Student: The target is a Zn-dependent hydrolase from Candidatus Berkelbacteria.

Target sequence: MTIQWHGDENFNLKTKINQVQIGQKIKLGELEITSPGEYEVGGTQIEVIDGIIGVFAEGMSIGHMKKGRVLSDEDLEKLNGIDILLIGVGGGEFTENKTALEVINQIEPSLVIPMHNGNVGDFAKEEGINSEGQDELKISKAELPADARQVVVLNAHR

Starting binder: QILWINIRFPVDGLTVFVRLEIEGDILRVFVYRNGELIEEREVRIENGKARVIVEDDRYSVVVEIDNGRPVVELRN

The two are predicted to dock like this:
């Protein structure tokens, strides 16, 4: 699949079957999602719970948390694992960096993609990564990191 | 071609499952309560629009097609 960041909390996930928009609006193909629940169109699944959007497509689970929170055991069971975590960093309307690291450690994703307002540098330093972004991520389940989590910084497509 | 949409809404003590089937200008809506089919509707989509409301004692399911786009809500 191809993952593109459109700034703020907004992402586009392009799969072989359909296009998914997550963030301020949630769209699964042509279906607009406005309330909590579990949704499926053409084999792509979306779960919406309080502050968390889960997408299952192409054998991968993608989580989206604009302002993350420490998760309960029930939350973790409901999410049933996340391979790629899209998480707000840098505080304010996004997750405070310390809380973001706690959530990441709870979930143990293979990939982390920060969403931010231009202050990703502090988060990148704490993770020991280069804060230089790339325009998009093309990835399949077979390409997911197996050993240690990887952080991918994306440039905003506006 | 048939567009299939499956939705599960949590309602306290209940599972509400909604299935939409869209084929051409025909919208079919199926609503299940705890696995039991309680409503089946078929309506025509006219000028890219349709609306189906399924009412139950504790909630309503509102299905709309607007400009060819489905929207589904659960209201308690």
């Amino acid at each position: 699949m191809t993952i593109q960041w459109h700034g703020d909390e907004n992402f586009n996930l392009k799969t072989k079957i359909n296009q998914v928009q997550i963030g301020q609006k949630i769209k699964l193909g042509e279906l607009e999602i406005t309330s909590p629940g579990e949704y499926e169109v053409g084999g792509t699944q979306i779960e919406v719970i309080d502050g968390i959007i889960g997408v299952f497509a192409e054998g991968m689970s993608i989580g989206h948390m604009k302002k993350g929170r420490v998760l309960s055991d029930e939350d973790l069971e409901k999410l049933n694992g996340i391979d790629i975590l899209l998480i707000g960093v840098g505080g304010g309307e996004f997750t405070e960096n310390k809380t973001a690291l706690e959530v990441i450690n709870q979930i143990e994703p293979s990939l982390v993609i920060p969403m931010h307002n231009g202050n990703v540098g502090d988060f990148a330093k704490e993770e020991g990564i280069n804060s230089e972004g790339q325009d998009e991520l093309k990835i399949s389940k077979a390409e997911l990191p197996a050993d240690a989590r990887q952080v991918v910084v994306l440039n905003a497509h506006r | 071609q048939i567009l299939w949409i499956n939705i599960r809404f949590p309602v306290d003590g209940l599972t509400v499952f909604v299935r939409l089937e869209i084929e051409g200008d025909i919208l079919r809506v199926f609503v299940y309560r705890n696995g039991e089919l309680i409503e089946e509707r078929e309506v025509r989509i006219e000028n890219g629009k349709a609306r189906v409301i399924v009412e139950d004692d504790r909630y309503s399911v509102v299905v709309e097609i607007d400009n060819g786009r489905p929207v589904v809500e659960l209201r308690n």

All structures and binding effects here are computed rather than measured, so they may be mistaken.

The first trial combines L3M, I7L and R69T. In the starting binder, Leu3 grazes the target's Val41, Ile7 rests on its Tyr39, and Arg69 forms a salt bridge with its Glu30 while lying near its like-charged Lys27. What happens?

Tutor: The variant comes out behind in the prediction, so the starting design remains the template, the best so far. The variant cannot be placed reliably on the target, which leaves no contacts to explain the loss.

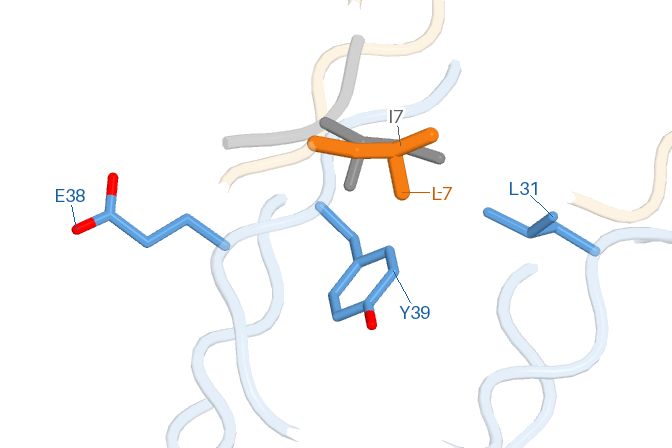
Binder mutation I7L, with the old side chain gray, the new one orange, and target residues Leu31, Glu38 and Tyr39 blue. In every panel, a dashed line is a polar contact in that particular model; the text goes by what most predictions agree on, which may be fewer bonds.

Student: What about P70I? Pro70, on the binder's seventh strand, lies against the target's loop residues Glu30 and Leu31 and shares a backbone hydrogen bond with its Glu32.

Tutor: This is predicted to improve binding greatly, and it becomes the template. Ile70 keeps those contacts and adds a backbone hydrogen bond with Glu30, although binder Arg69 loses its salt bridge to that residue. Proline has no amide hydrogen to donate, so replacing it probably lets the strand pair more fully with the target's backbone.

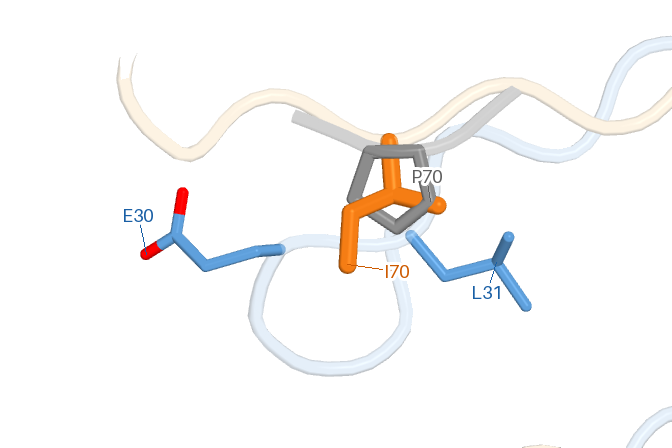
Binder mutation P70I beside target Glu30 and Leu31.

Student: Next come L3I, F9H and E73I. The old residues all touch the target lightly: Leu3 at Val41, Phe9 at Ser35, Pro36 and Tyr39, and Glu73 at Thr34.

Tutor: Together they are expected to hurt badly, and they are dropped. Ile3 and His9 make no lasting contact, and Ile73 only skims target Thr34 and Ser35, though binder Ile5 and Val72 gain packing against target Leu31. Lost contact along the first strand may matter, but no single mutation can be blamed.

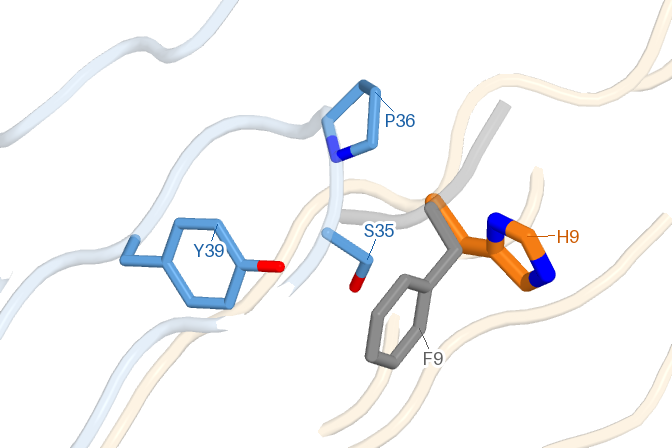
Binder mutation F9H with target Ser35, Pro36 and Tyr39.

Student: And P10M? Pro10, on the binder's first strand, brushes the target's Pro36 and Gly37.

Tutor: The prediction hardly moves, so the template stays. Met10 finds no stable partner, while binder Phe9 settles against target Tyr39. Position 10 seems to lie at the fringe of the interface.

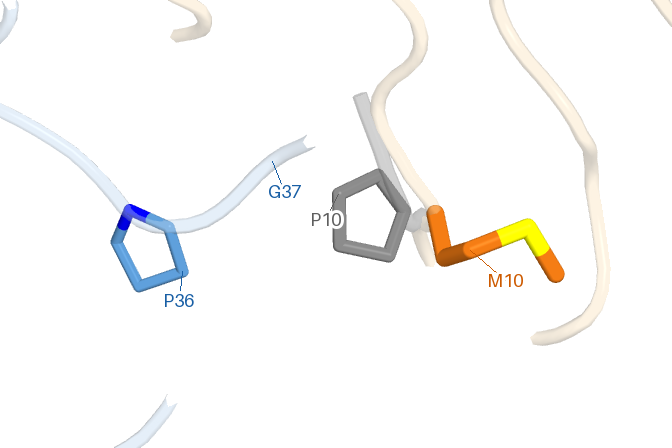
Binder mutation P10M near target Pro36 and Gly37.

Student: V71I enlarges a seventh-strand valine that just reaches the target's Glu32. How does it fare?

Tutor: It is predicted to be harmless but no help, and Val71 stays. Ile71 does lie more closely against Glu32, but extra hydrocarbon beside a charged loop residue probably earns little.

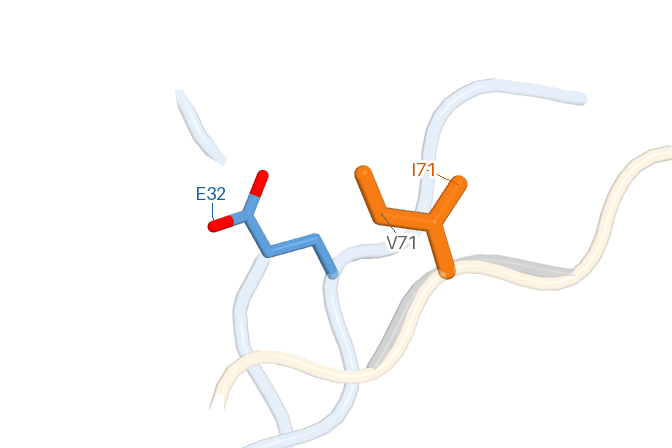
Binder mutation V71I beside target Glu32.

Student: What does F9M do, given the phenylalanine's light contact with target Ser35, Pro36 and Tyr39?

Tutor: It is predicted to impair binding and is not kept. Met9 grazes the same residues, while binder Ile5 and Val71 gain packing against target Leu31 and Glu32, respectively. These contacts do not explain the loss.

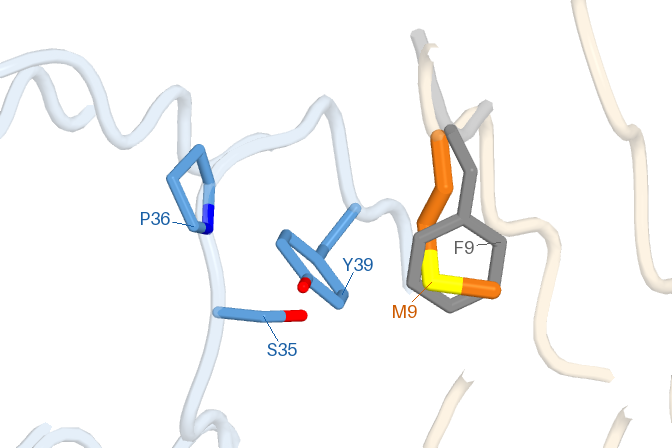
Binder mutation F9M with target Ser35, Pro36 and Tyr39.

Student: Now take I7T, I70Y and V71W together. Binder Ile7 rests on target Tyr39, Ile70 pairs with and leans on the target's Glu30 to Glu32 stretch, and Val71 brushes that Glu32.

Tutor: This trial comes out far behind in the prediction, leaving the template unchanged. Thr7 and Tyr70 retain the old contacts, and Trp71 lies against Glu32 and hydrogen-bonds to it, but binder Asn6 loses a hydrogen bond to target Glu40. Neighboring bulky rings might strain the fit, or polar threonine might suit Tyr39 poorly; the trial cannot separate these possibilities.

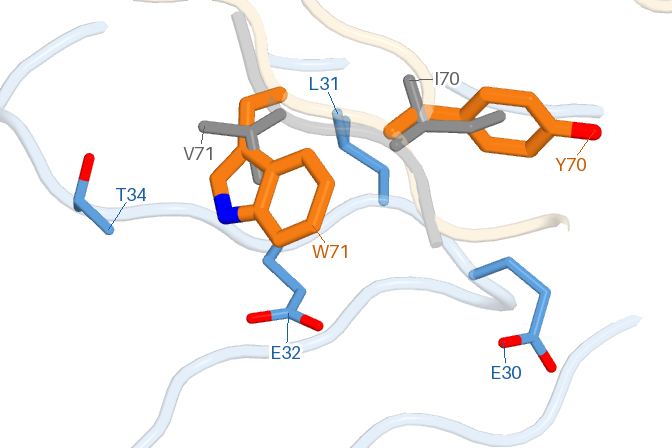
Binder mutations I70Y and V71W with target Glu30, Leu31, Glu32 and Thr34.

Student: How about I7V, P10T and R69T? In the template, Ile7 sits on target Tyr39, Pro10 skims target Pro36 and Gly37, and Arg69 now lies against target Glu32 in a salt bridge.

Tutor: The combination is expected to help, and all three mutations enter the template. Val7 still sits on Tyr39, Thr10 has no consistent contact, and Thr69 only grazes target Lys27, Glu30 and Glu32. Perhaps the smaller valine fits the aromatic ring more comfortably, but the credit belongs to the set.

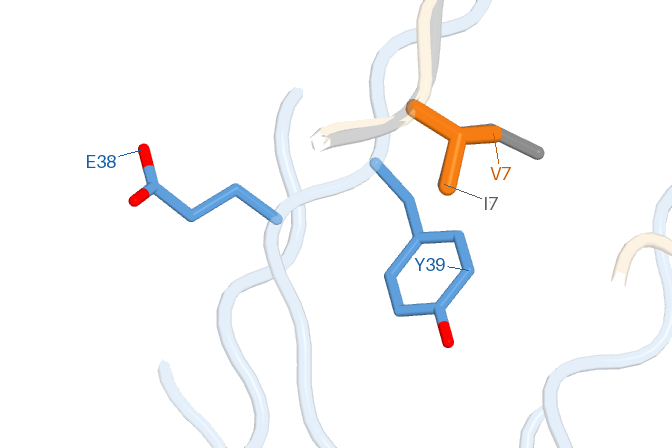
Binder mutation I7V beside target Glu38 and Tyr39.

Student: W4I replaces a first-strand tryptophan in glancing contact with the target's Glu40, Val41 and Gly42. What follows?

Tutor: It comes out ahead in the prediction and is carried forward. Ile4 touches the same residues just as lightly, so the contacts offer no explanation. Isoleucine branches at its beta carbon and favors strands, so it might steady this part of the binder.

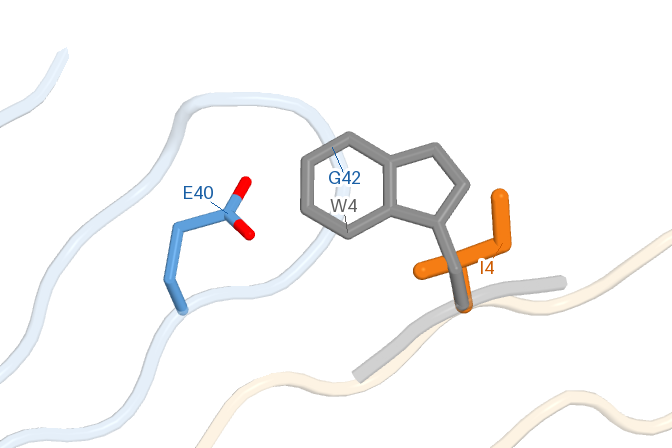
Binder mutation W4I near target Glu40 and Gly42.

Student: What about I70T? The isoleucine makes backbone hydrogen bonds with target Glu30 and Glu32, and nestles against Glu30 and Leu31.

Tutor: Predicted binding is about the same, and Ile70 stays. Thr70 gives up the packing against Glu30 but keeps the Leu31 contact and the backbone bonds. That suggests the earlier gain at this position owes more to backbone pairing than to isoleucine's side chain.

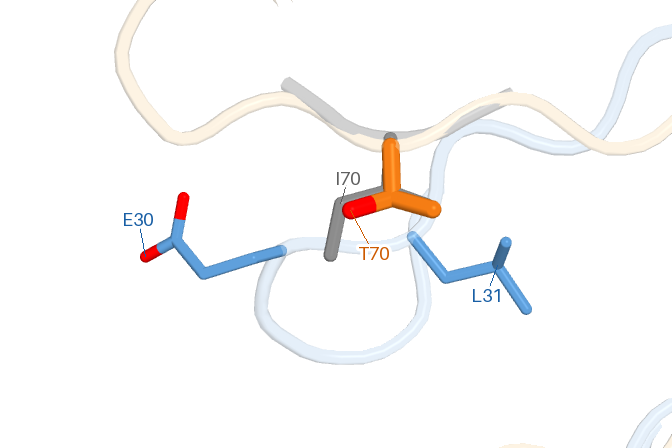
Binder mutation I70T beside target Glu30 and Leu31.

Student: G68H puts a side chain on a binder loop glycine that scarcely meets the target's Glu30. Does it matter?

Tutor: It comes out level in the prediction and is not adopted. His68 hydrogen-bonds to Glu30, but such a bond may simply replace one made with water.

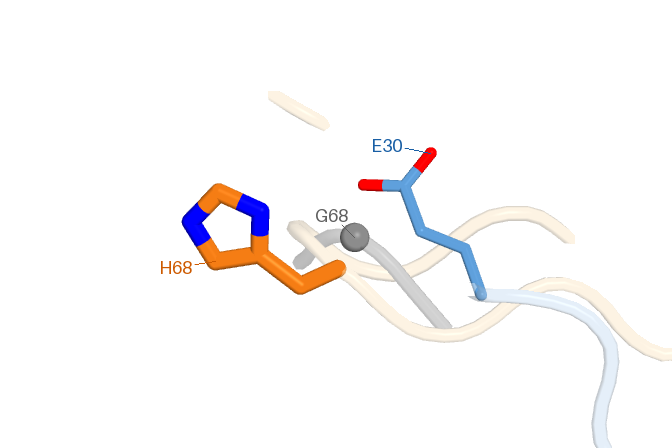
Binder mutation G68H near target Glu30.

Student: And R8K? Binder Arg8 lies against the target's strand residue Glu38, their backbones hydrogen-bonded.

Tutor: The swap is predicted to be neutral, so Arg8 remains. Lys8 preserves those contacts and adds a salt bridge with Glu38. Either long, positive side chain seems to suit this acidic neighbor, with the backbone pairing probably counting for more than the bridge.

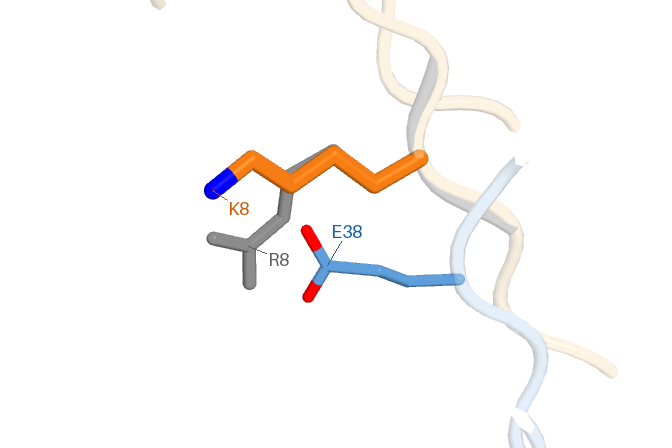
Binder mutation R8K beside target Glu38.

Student: In this template, Phe9 lightly touches the target's Ser35, Pro36, Gly37 and Tyr39. What does F9R bring?

Tutor: It is expected neither to help nor to hurt, and Phe9 is retained. Arg9 presses against Pro36, while binder Glu73 loses its hydrogen bond to target Thr34, so gain and loss may cancel. An aromatic ring is apparently not essential here, despite the result with methionine.

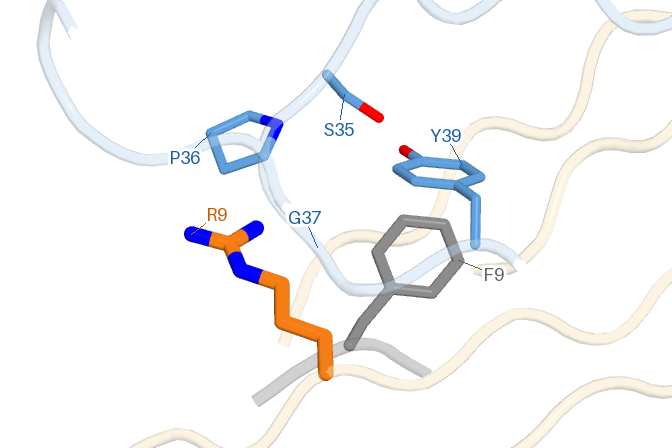
Binder mutation F9R with target Ser35, Pro36, Gly37 and Tyr39.

Student: E73N changes the binder glutamate that hydrogen-bonds to target Thr34. How does that compare?

Tutor: It roughly ties with the template in the prediction and is left out. Asn73 hydrogen-bonds to target Thr34 and Ser35. These polar, uncharged residues probably have no need of a charged partner.

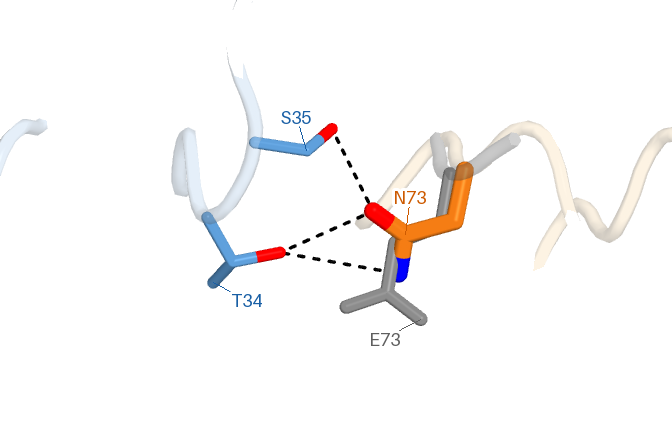
Binder mutation E73N beside target Thr34 and Ser35.

Student: T69R restores arginine where threonine only skims the target's Lys27, Glu30 and Glu32. What is the result?

Tutor: No real change in binding is predicted, so Thr69 stays. Arg69 regains the salt bridge with Glu32, perhaps offset by the cost of pulling charges from water. This hints that the earlier gain from I7V, P10T and R69T depends little on position 69.

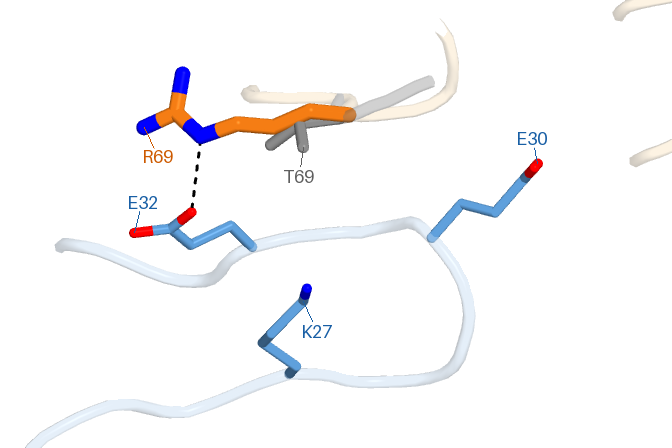
Binder mutation T69R with target Lys27, Glu30 and Glu32.

Student: What about E73D, which shortens the glutamate bonded to target Thr34?

Tutor: It is predicted to be harmless, with no advantage, and Glu73 remains. Asp73 bonds to target Ser35 instead. This loop seems able to accommodate polar side chains of different lengths.

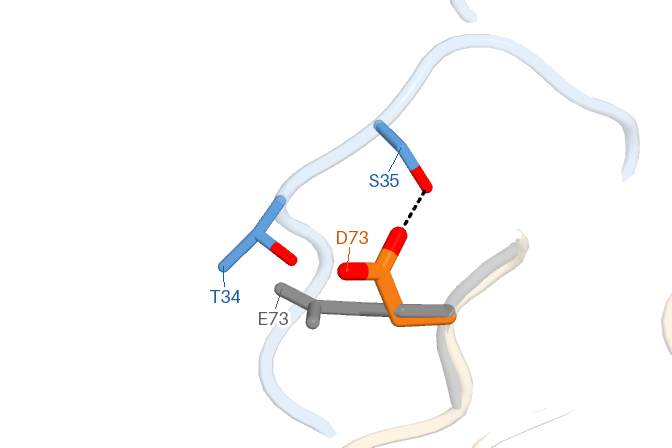
Binder mutation E73D beside target Thr34 and Ser35.

Student: I5V trims a first-strand isoleucine that lies against the target's Leu31 and Val41. How does it do?

Tutor: The prediction is essentially unchanged, and the template keeps Ile5. Val5 reaches the same hydrophobic residues, so the extra carbon appears dispensable.

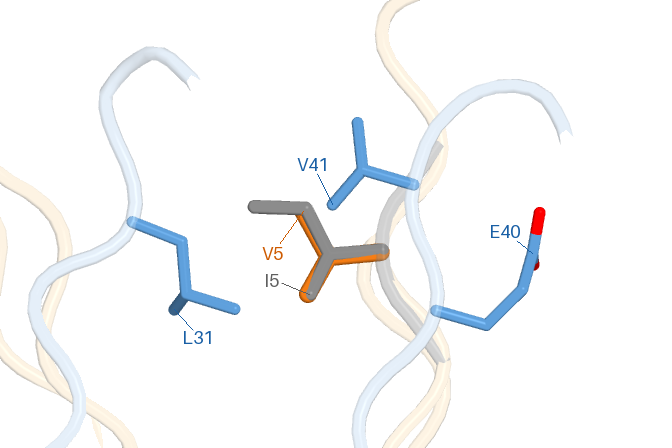
Binder mutation I5V with target Leu31, Glu40 and Val41.

Student: Which design is best overall?

Tutor: The one carrying W4I, I7V, P10T, R69T and P70I. It comes out far ahead of the start in the prediction, with a confidently modelled interface.

Its sequence is: QILIINVRFTVDGLTVFVRLEIEGDILRVFVYRNGELIEEREVRIENGKARVIVEDDRYSVVVEIDNGTIVVELRN

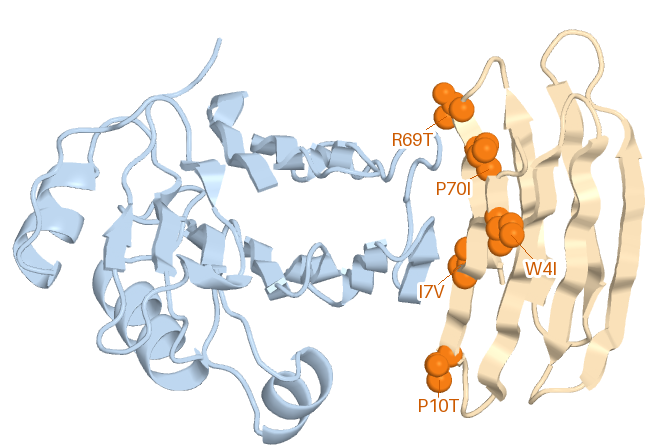
The whole final complex, with the target pale blue, the binder pale orange, and side chains that differ from the start as orange spheres.

Student: So what does this target want from a binder?

Tutor: The predictions favor backbone pairing supported by compact hydrophobic side chains. On the binder's first strand, Asn6 and Arg8 pair with the backbone of target Glu40 and Glu38, and lysine serves equally at position 8. Isoleucine or valine at binder position 5 covers target Leu31 and Val41, and valine at 7 rests on target Tyr39. Isoleucine is preferred to tryptophan at 4.

On the seventh strand, position 70 appears to need a backbone amide hydrogen for pairing with the target's Glu30 to Glu32 loop, along with a modest side chain, isoleucine or threonine, against Leu31. At binder position 73, glutamate, aspartate or asparagine can bond to target Thr34 or Ser35.

In the binder, the predictions argue against proline at 70 and methionine at 9. They also disfavor the sets containing leucine at 7, histidine at 9 with isoleucine at 73, or large aromatics at 70 and 71, though individual blame there is uncertain. Added salt bridges and peripheral hydrogen bonds bring little predicted benefit.